Researcher: The target is a DUF3006 domain-containing protein from Natrialbaceae: MTETYTATLDRIVDGQTAVLLLEENGETVDQLDVDVTRLPPAAQHEGSVLEITVEASEPCEAEYLPEVTQSRKESAQERLDRLSTKLSDRD

The starting minibinder is: NSNFSFYKKMMKEFKKILKKIKKSPKEREYYPEIKKAVKDVEKSGRKKQFERLHKLLEKLLKNN

The two are predicted to dock like this:
């Protein structure tokens, strides 16, 4: 049986290994290391969000989710900017 | 592995910080915003945003 996870590319180690953080119910539940060249070229960067298909505990398919990637990046950045401003303005 | 350990450690630290903020009369007005920031940073999966959030929260707690 195959299973599908939403995953976020956390980092690329030595330009070679992509560290994927697998999500379940919006929380990181596991880590999967894959050769970065096996990912869609557009997803080969930190913060990309992918749908990873796993068969018998082996990743077999990866789909880049560009709209989700952009939305999460903007939400996190915008909130950090707002928080930074609030903390700088306090006495 | 060691990098998964980094994110697990950071989330544990953020949870501790959230508890301190919730209990602090001086700082608890920031709790809802910081809780949302922790969640958004967790979902982004970007190490730089974890580090930025951590730096901001250290500054908040240090200036007491």
């Amino acid at each position: 049986m195959t299973e599908t996870y939403t995953a976020t590319l956390d980092r690329i180690v030595d330009g070679q290994t992509a560290v994927l953080l697998l999500e379940e119910n919006g929380e990181t539940v596991d880590q999967l290391d894959v050769d970065v060249t096996r990912l869609p070229p557009a997803a080969q960067h930190e913060g990309s969000v992918l749908e990873i298909t796993v068969e018998a505990s082996e990743p077999c398919e990866a789909e880049y989710l560009p709209e989700v990637t952009q939305s999460r990046k903007e939400s996190a950045q915008e909130r950090l900017d707002r928080l930074s401003t609030k903390l700088s303005d306090r006495d | 592995n060691s990098n998964f350990s980094f994110y697990k450690k950071m989330m544990k630290e953020f949870k501790k910080i959230l508890k301190k903020i919730k209990k602090s009369p001086k700082e608890r007005e920031y709790y809802p915003e910081i809780k949302k920031a922790v969640k958004d940073v967790e979902k982004s999966g970007r190490k730089k945003q974890f580090e930025r959030l951590h730096k901001l929260l250290e500054k908040l707690l240090k200036n007491n």

Where do they meet?

Modeller: Mostly along the target's helical stretch from R72 to R90. The binder's second and third helices cover target L80, L83 and L87, flanked by salt bridges, while its first helix reaches target D10, L21 and Q31. All structures and binding outcomes here are computed rather than measured. Each round edits the baseline, the best binder so far.

Researcher: Is binding better after E33->D, or not?

Modeller: Not better; it is predicted to be about the same, so E33 stays. Both acids bridge from the second helix to target K86, suggesting that the shorter one has enough reach.

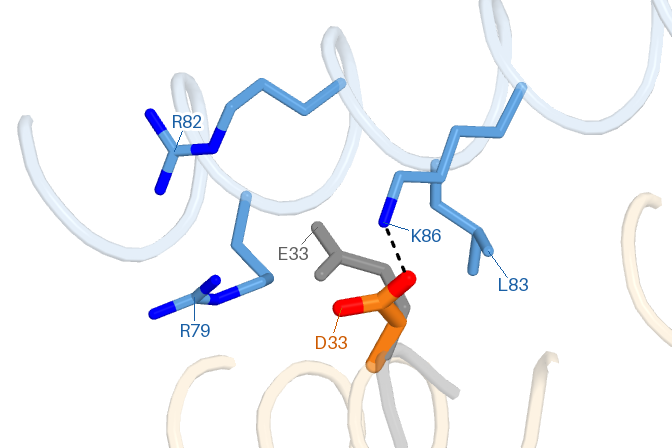
E33->D near target L83 and K86, with the old side chain gray, the new one orange and target residues blue. Only one of the repeated predictions is pictured each time, with dashes for its possible hydrogen bonds; the description keeps to bonds found in a majority of the models.

Researcher: How does G45->Y affect the bound state?

Modeller: It is greatly stabilised in the prediction, and this becomes the baseline. The loop glycine only grazes target T8, L9 and D10. Tyrosine rests against target T8, D10 and G47 and hydrogen-bonds to D10, although binder Y7 loses its packing there. The ring probably fills unused space.

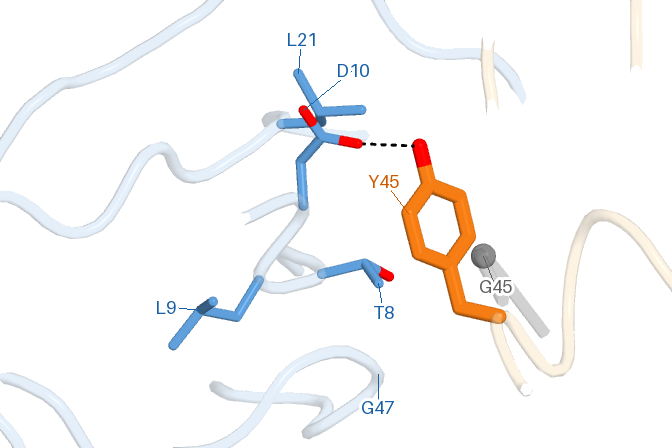
G45->Y beside target T8, L9, D10 and G47.

Researcher: Does Y45->N loosen the binder's hold?

Modeller: Yes, the predicted hold is reduced. Asparagine trades the tyrosine's contacts for a hydrogen bond to the backbone of target L9, and binder Q49 loses its bond to target Q77. A small amide apparently cannot replace the ring's broad surface.

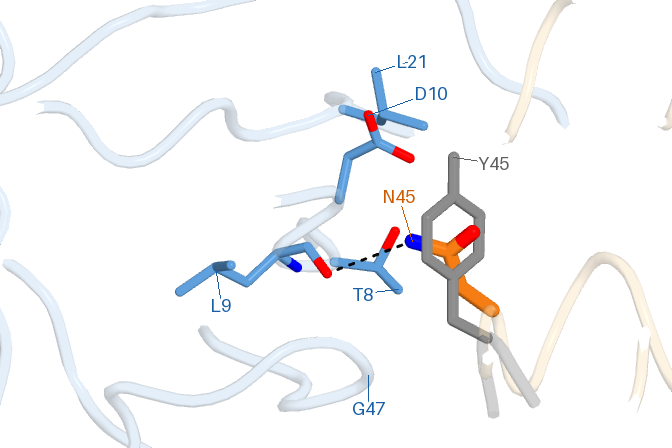
Y45->N beside target T8, L9 and D10.

Researcher: What is expected of K47->R relative to the baseline?

Modeller: Binding is likely much impaired. Lysine, in the third helix, forms a salt bridge with target E46; with arginine, the binder cannot be placed reliably. The charge is preserved, so the contacts leave this unexplained.

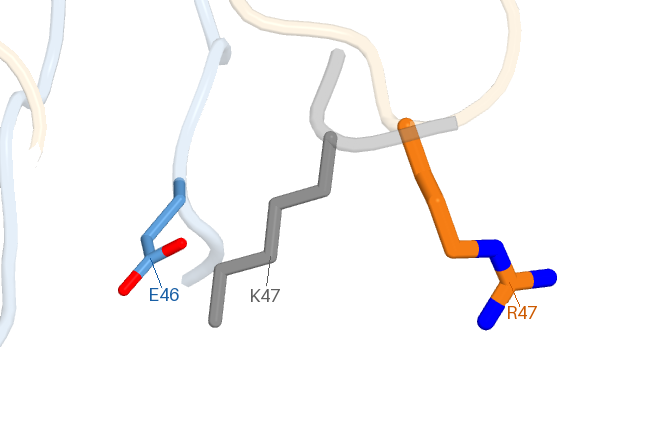
K47->R overlaid on the earlier pose, near target E46.

Researcher: Is binding better after Q49->W?

Modeller: No, it is predicted to be far worse. This third-helix glutamine hydrogen-bonds to target Q77 and the K73 backbone while touching L80. Tryptophan lies against target A76, Q77 and L80 without those bonds, and binder Y7 loses its bond to target E46. Extra bulk seems a poor exchange for polar pairing.

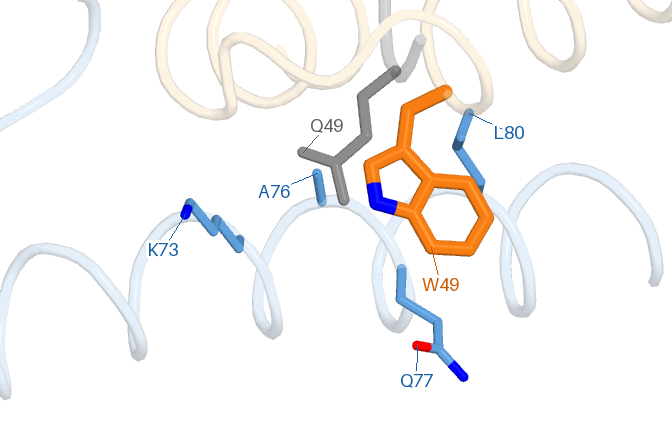
Q49->W among target K73, A76, Q77 and L80.

Researcher: How would you characterise the impact of L53->R?

Modeller: The modelled complex is severely destabilised. Leucine in the third helix meets target L80, whereas the arginine variant has no dependable placement. Burying a charge beside that hydrophobic residue is probably costly.

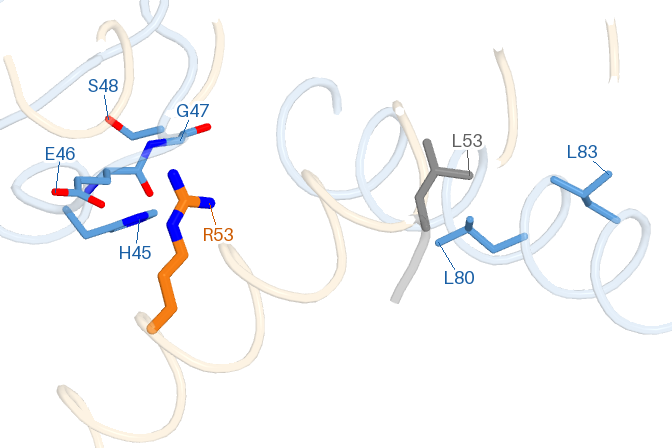
L53->R overlaid on the earlier pose, near target E46, L80 and L83.

Researcher: Does L60->W weaken the hold?

Modeller: Yes, the computed hold drops sharply. Leucine, late in the third helix, only brushes target L87 and R90. The larger tryptophan may not fit, but the variant's arrangement is too uncertain to tell.

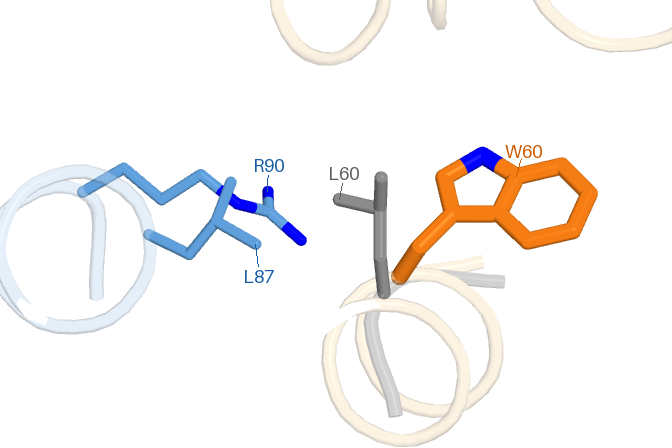
L60->W overlaid on the earlier pose, beside target L87 and R90.

Researcher: Give the expected outcome of S44->E.

Modeller: Likely far below the baseline. Serine ends the second helix, lightly touching target G47, R72, K73 and A76. Glutamate yields no trustworthy structure of the complex despite the positive charges nearby, perhaps because space is tight.

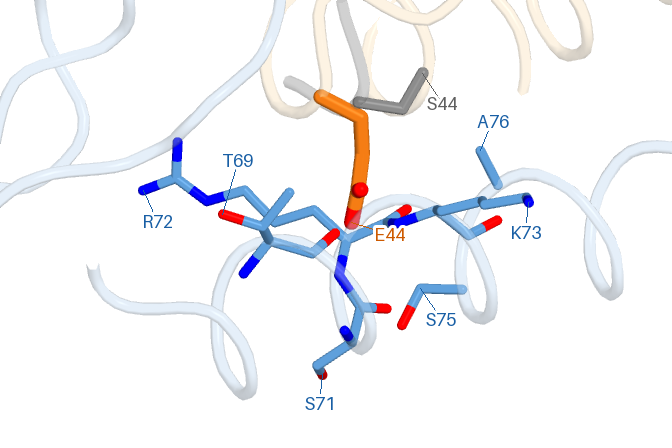
S44->E overlaid on the earlier pose, near target R72, K73 and A76.

Researcher: Is binding better with S44->I, or not?

Modeller: Not. The prediction is much worse. Serine's light contacts give way to an unresolved binding mode. Isoleucine is uncharged but branched, which suggests a problem of size.

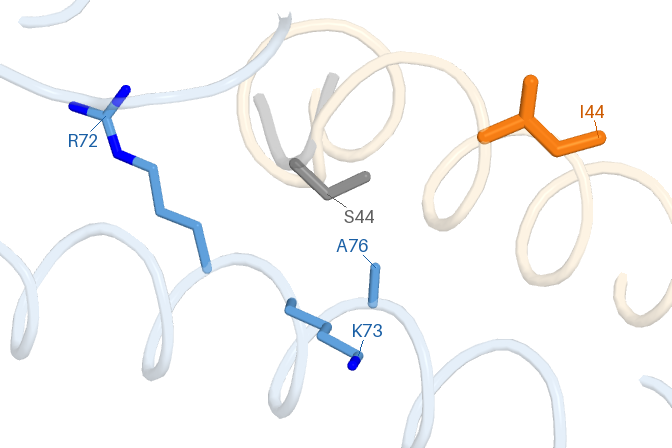
S44->I overlaid on the earlier pose, near target R72, K73 and A76.

Researcher: What does S44->F do to the bound state?

Modeller: It is predicted to be strongly destabilised. Phenylalanine presses against the residues serine only skims, but binder Y7, A37 and V41 lose contacts with target E46, R79 and L80, respectively. All three replacements are larger than serine, so bulk here plausibly disturbs how the binder sits.

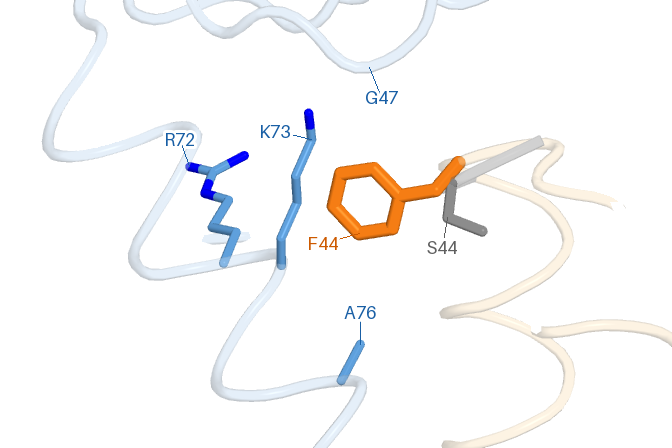
S44->F against target G47, R72, K73 and A76, with the old binder overlaid on the new pose.

Researcher: Does L53->A reduce the hold on the target?

Modeller: Yes, the modelled hold is far weaker. Alanine loses leucine's contact with target L80, the binder shifts, and its K43 leaves target R72. Together with the arginine result, this suggests the position needs a hydrophobic side chain with sufficient reach.

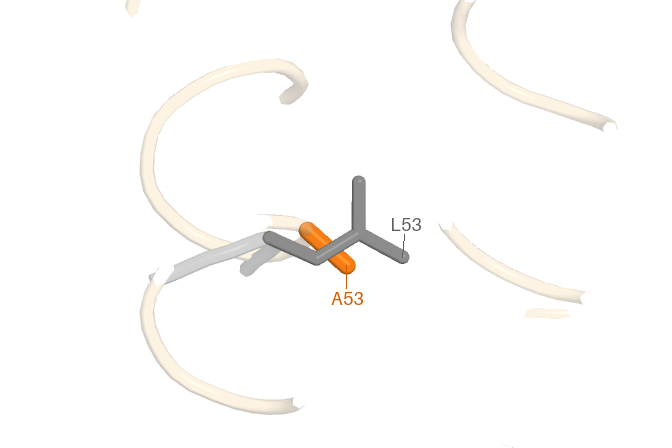
L53->A with the old binder overlaid on the new pose and no target residue close enough to draw.

Researcher: How is R46->L expected to compare with the baseline?

Modeller: Likely improved, and it is carried forward. The loop arginine lies against target K73, putting two positive charges together. Leucine keeps the packing, presumably without the repulsion. Binder N3 also gains packing and a hydrogen bond with target E46, and binder F4 meets target R11.

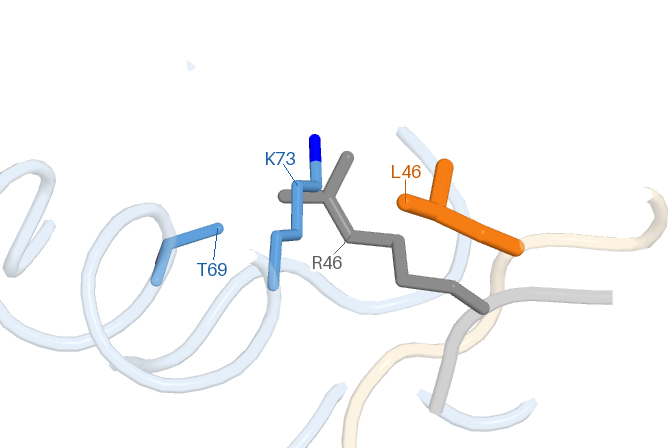
R46->L beside target T69 and K73.

Researcher: Is binding better after K26->R?

Modeller: No, predicted binding is essentially unchanged, so K26 stays. This loop lysine has no lasting target contact. Arginine comes near the similarly charged target R90, apparently at little cost.

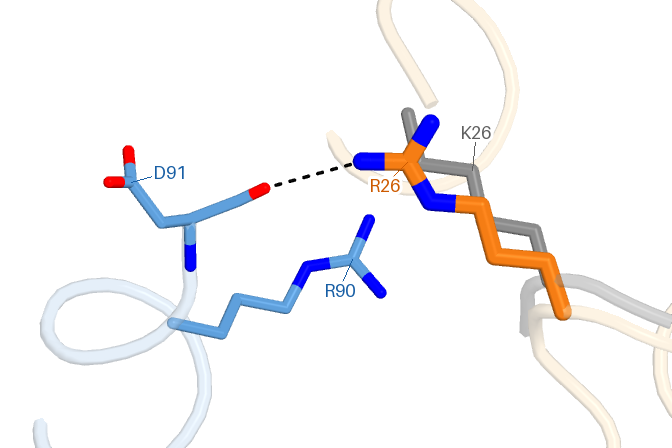
K26->R near target R90 and D91.

Researcher: With binder L46 in place, how does Y45->N affect the bound state?

Modeller: The computed complex is greatly destabilised. Asparagine hydrogen-bonds to target T8 and D10 and still touches T8, but gives up tyrosine's packing against D10, E46 and G47. Binder K43, S44 and L46 gain contacts, while N3 and F4 lose their recent ones. Hydrogen bonds again seem unable to replace the ring.

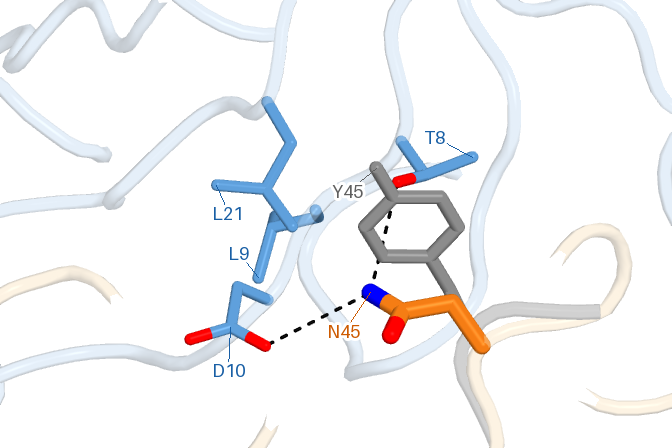
Y45->N near target T8, L9 and D10, with the old binder overlaid on the new pose.

Researcher: Does L56->A loosen the hold?

Modeller: No, the predicted hold is about the same, and the baseline keeps L56. Alanine gives up this third-helix leucine's contact with target S84, so packing against that small polar residue probably contributes little.

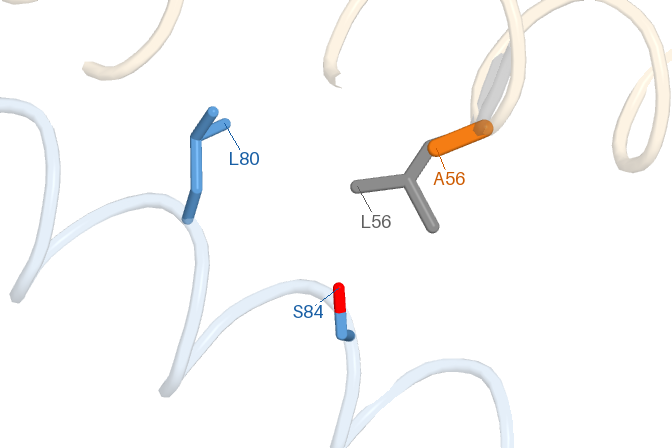
L56->A near target L80 and S84.

Researcher: What is the expected outcome of Y45->R?

Modeller: Likely much impaired. Arginine still touches target T8 and G47 and forms a salt bridge with D10, but tyrosine's packing against target D10 and E46 disappears, as do binder N3's contacts with E46. Complementary charge appears insufficient without the aromatic shape.

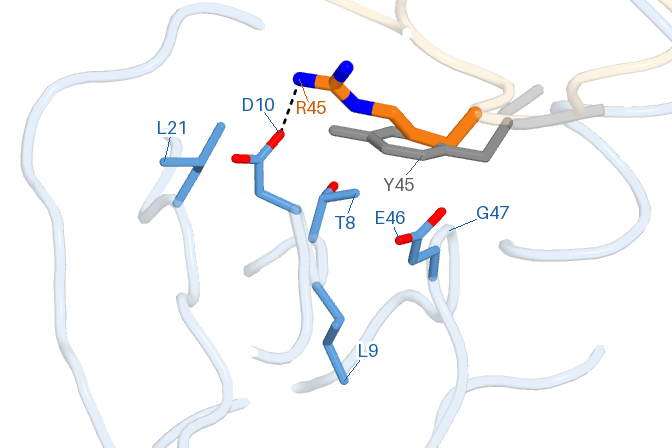
Y45->R among target T8, D10, E46 and G47.

Researcher: Is binding better after Y7->R, or not?

Modeller: Better, yes, by prediction, and this becomes the baseline. The first-helix tyrosine by now scarcely reaches target E46. Arginine forms salt bridges with target D10 and E46 and hydrogen-bonds to the D10 backbone. Pairing with both acids seems to outweigh binder N3's lost contacts with target E46.

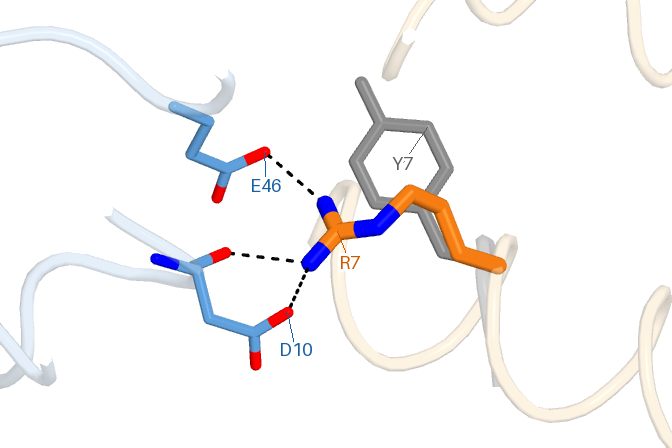
Y7->R beside target D10 and E46.

Researcher: How would you characterise the impact of Y45->G?

Modeller: The modelled bound state is heavily destabilised. Glycine retains only a faint touch on target E46. Binder F4 leaves target D10 and R11, and binder R7 loses its backbone bond, although binder R7, Q49 and L60 gain other contacts. The tyrosine may therefore help position the first helix too.

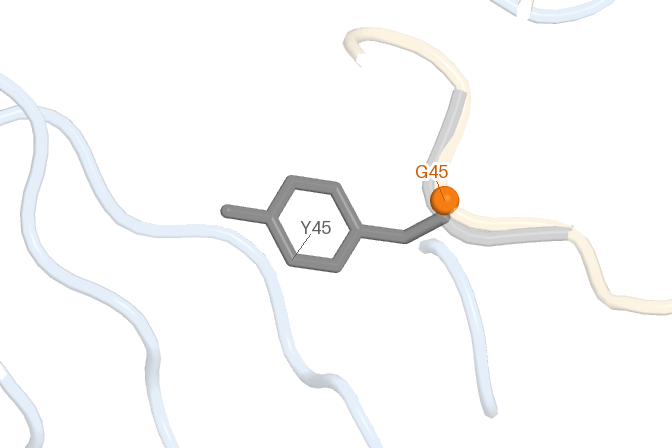
Y45->G with the old binder overlaid on the new pose and no target residue close enough to draw.

Researcher: Which design is best overall?

Modeller: The one carrying Y7->R/G45->Y/R46->L, predicted to bind far better than the start, with a confidently modelled interface: NSNFSFRKKMMKEFKKILKKIKKSPKEREYYPEIKKAVKDVEKSYLKKQFERLHKLLEKLLKNN

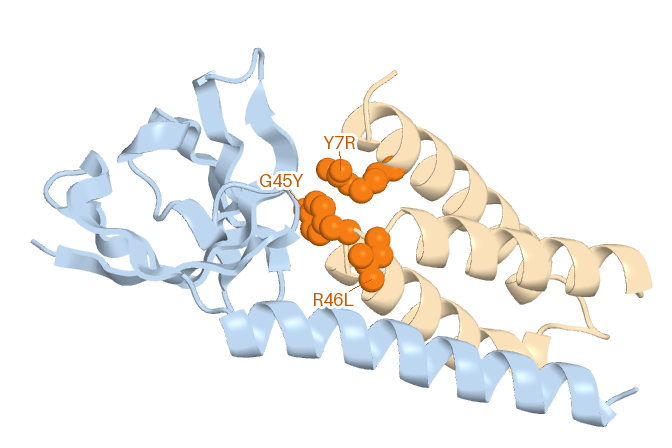
The final complex, with the target pale blue, the binder pale orange and the Y7->R/G45->Y/R46->L side chains as orange spheres.

Researcher: What does this target want from a binder?

Modeller: The predictions favour tyrosine at binder position 45 above all, covering target T8, D10, E46 and G47. They also favour arginine at 7 to pair with target D10 and E46, and neutral leucine over arginine at 46 beside target K73.

Along the target's helical stretch, they favour keeping binder Q49 for hydrogen bonding and L53 for hydrophobic packing. Binder Y30, I34 and V41 cover the target's leucines, and binder E27, D40 and R52 supply salt bridges, though no round tests these. Binder position 33 accepts either acid, 26 tolerates arginine and 56 tolerates alanine.

On the binder, the predictions argue against enlarging S44, shrinking or charging L53, putting tryptophan at 49 or 60, swapping K47 for arginine, and giving up the ring at 45.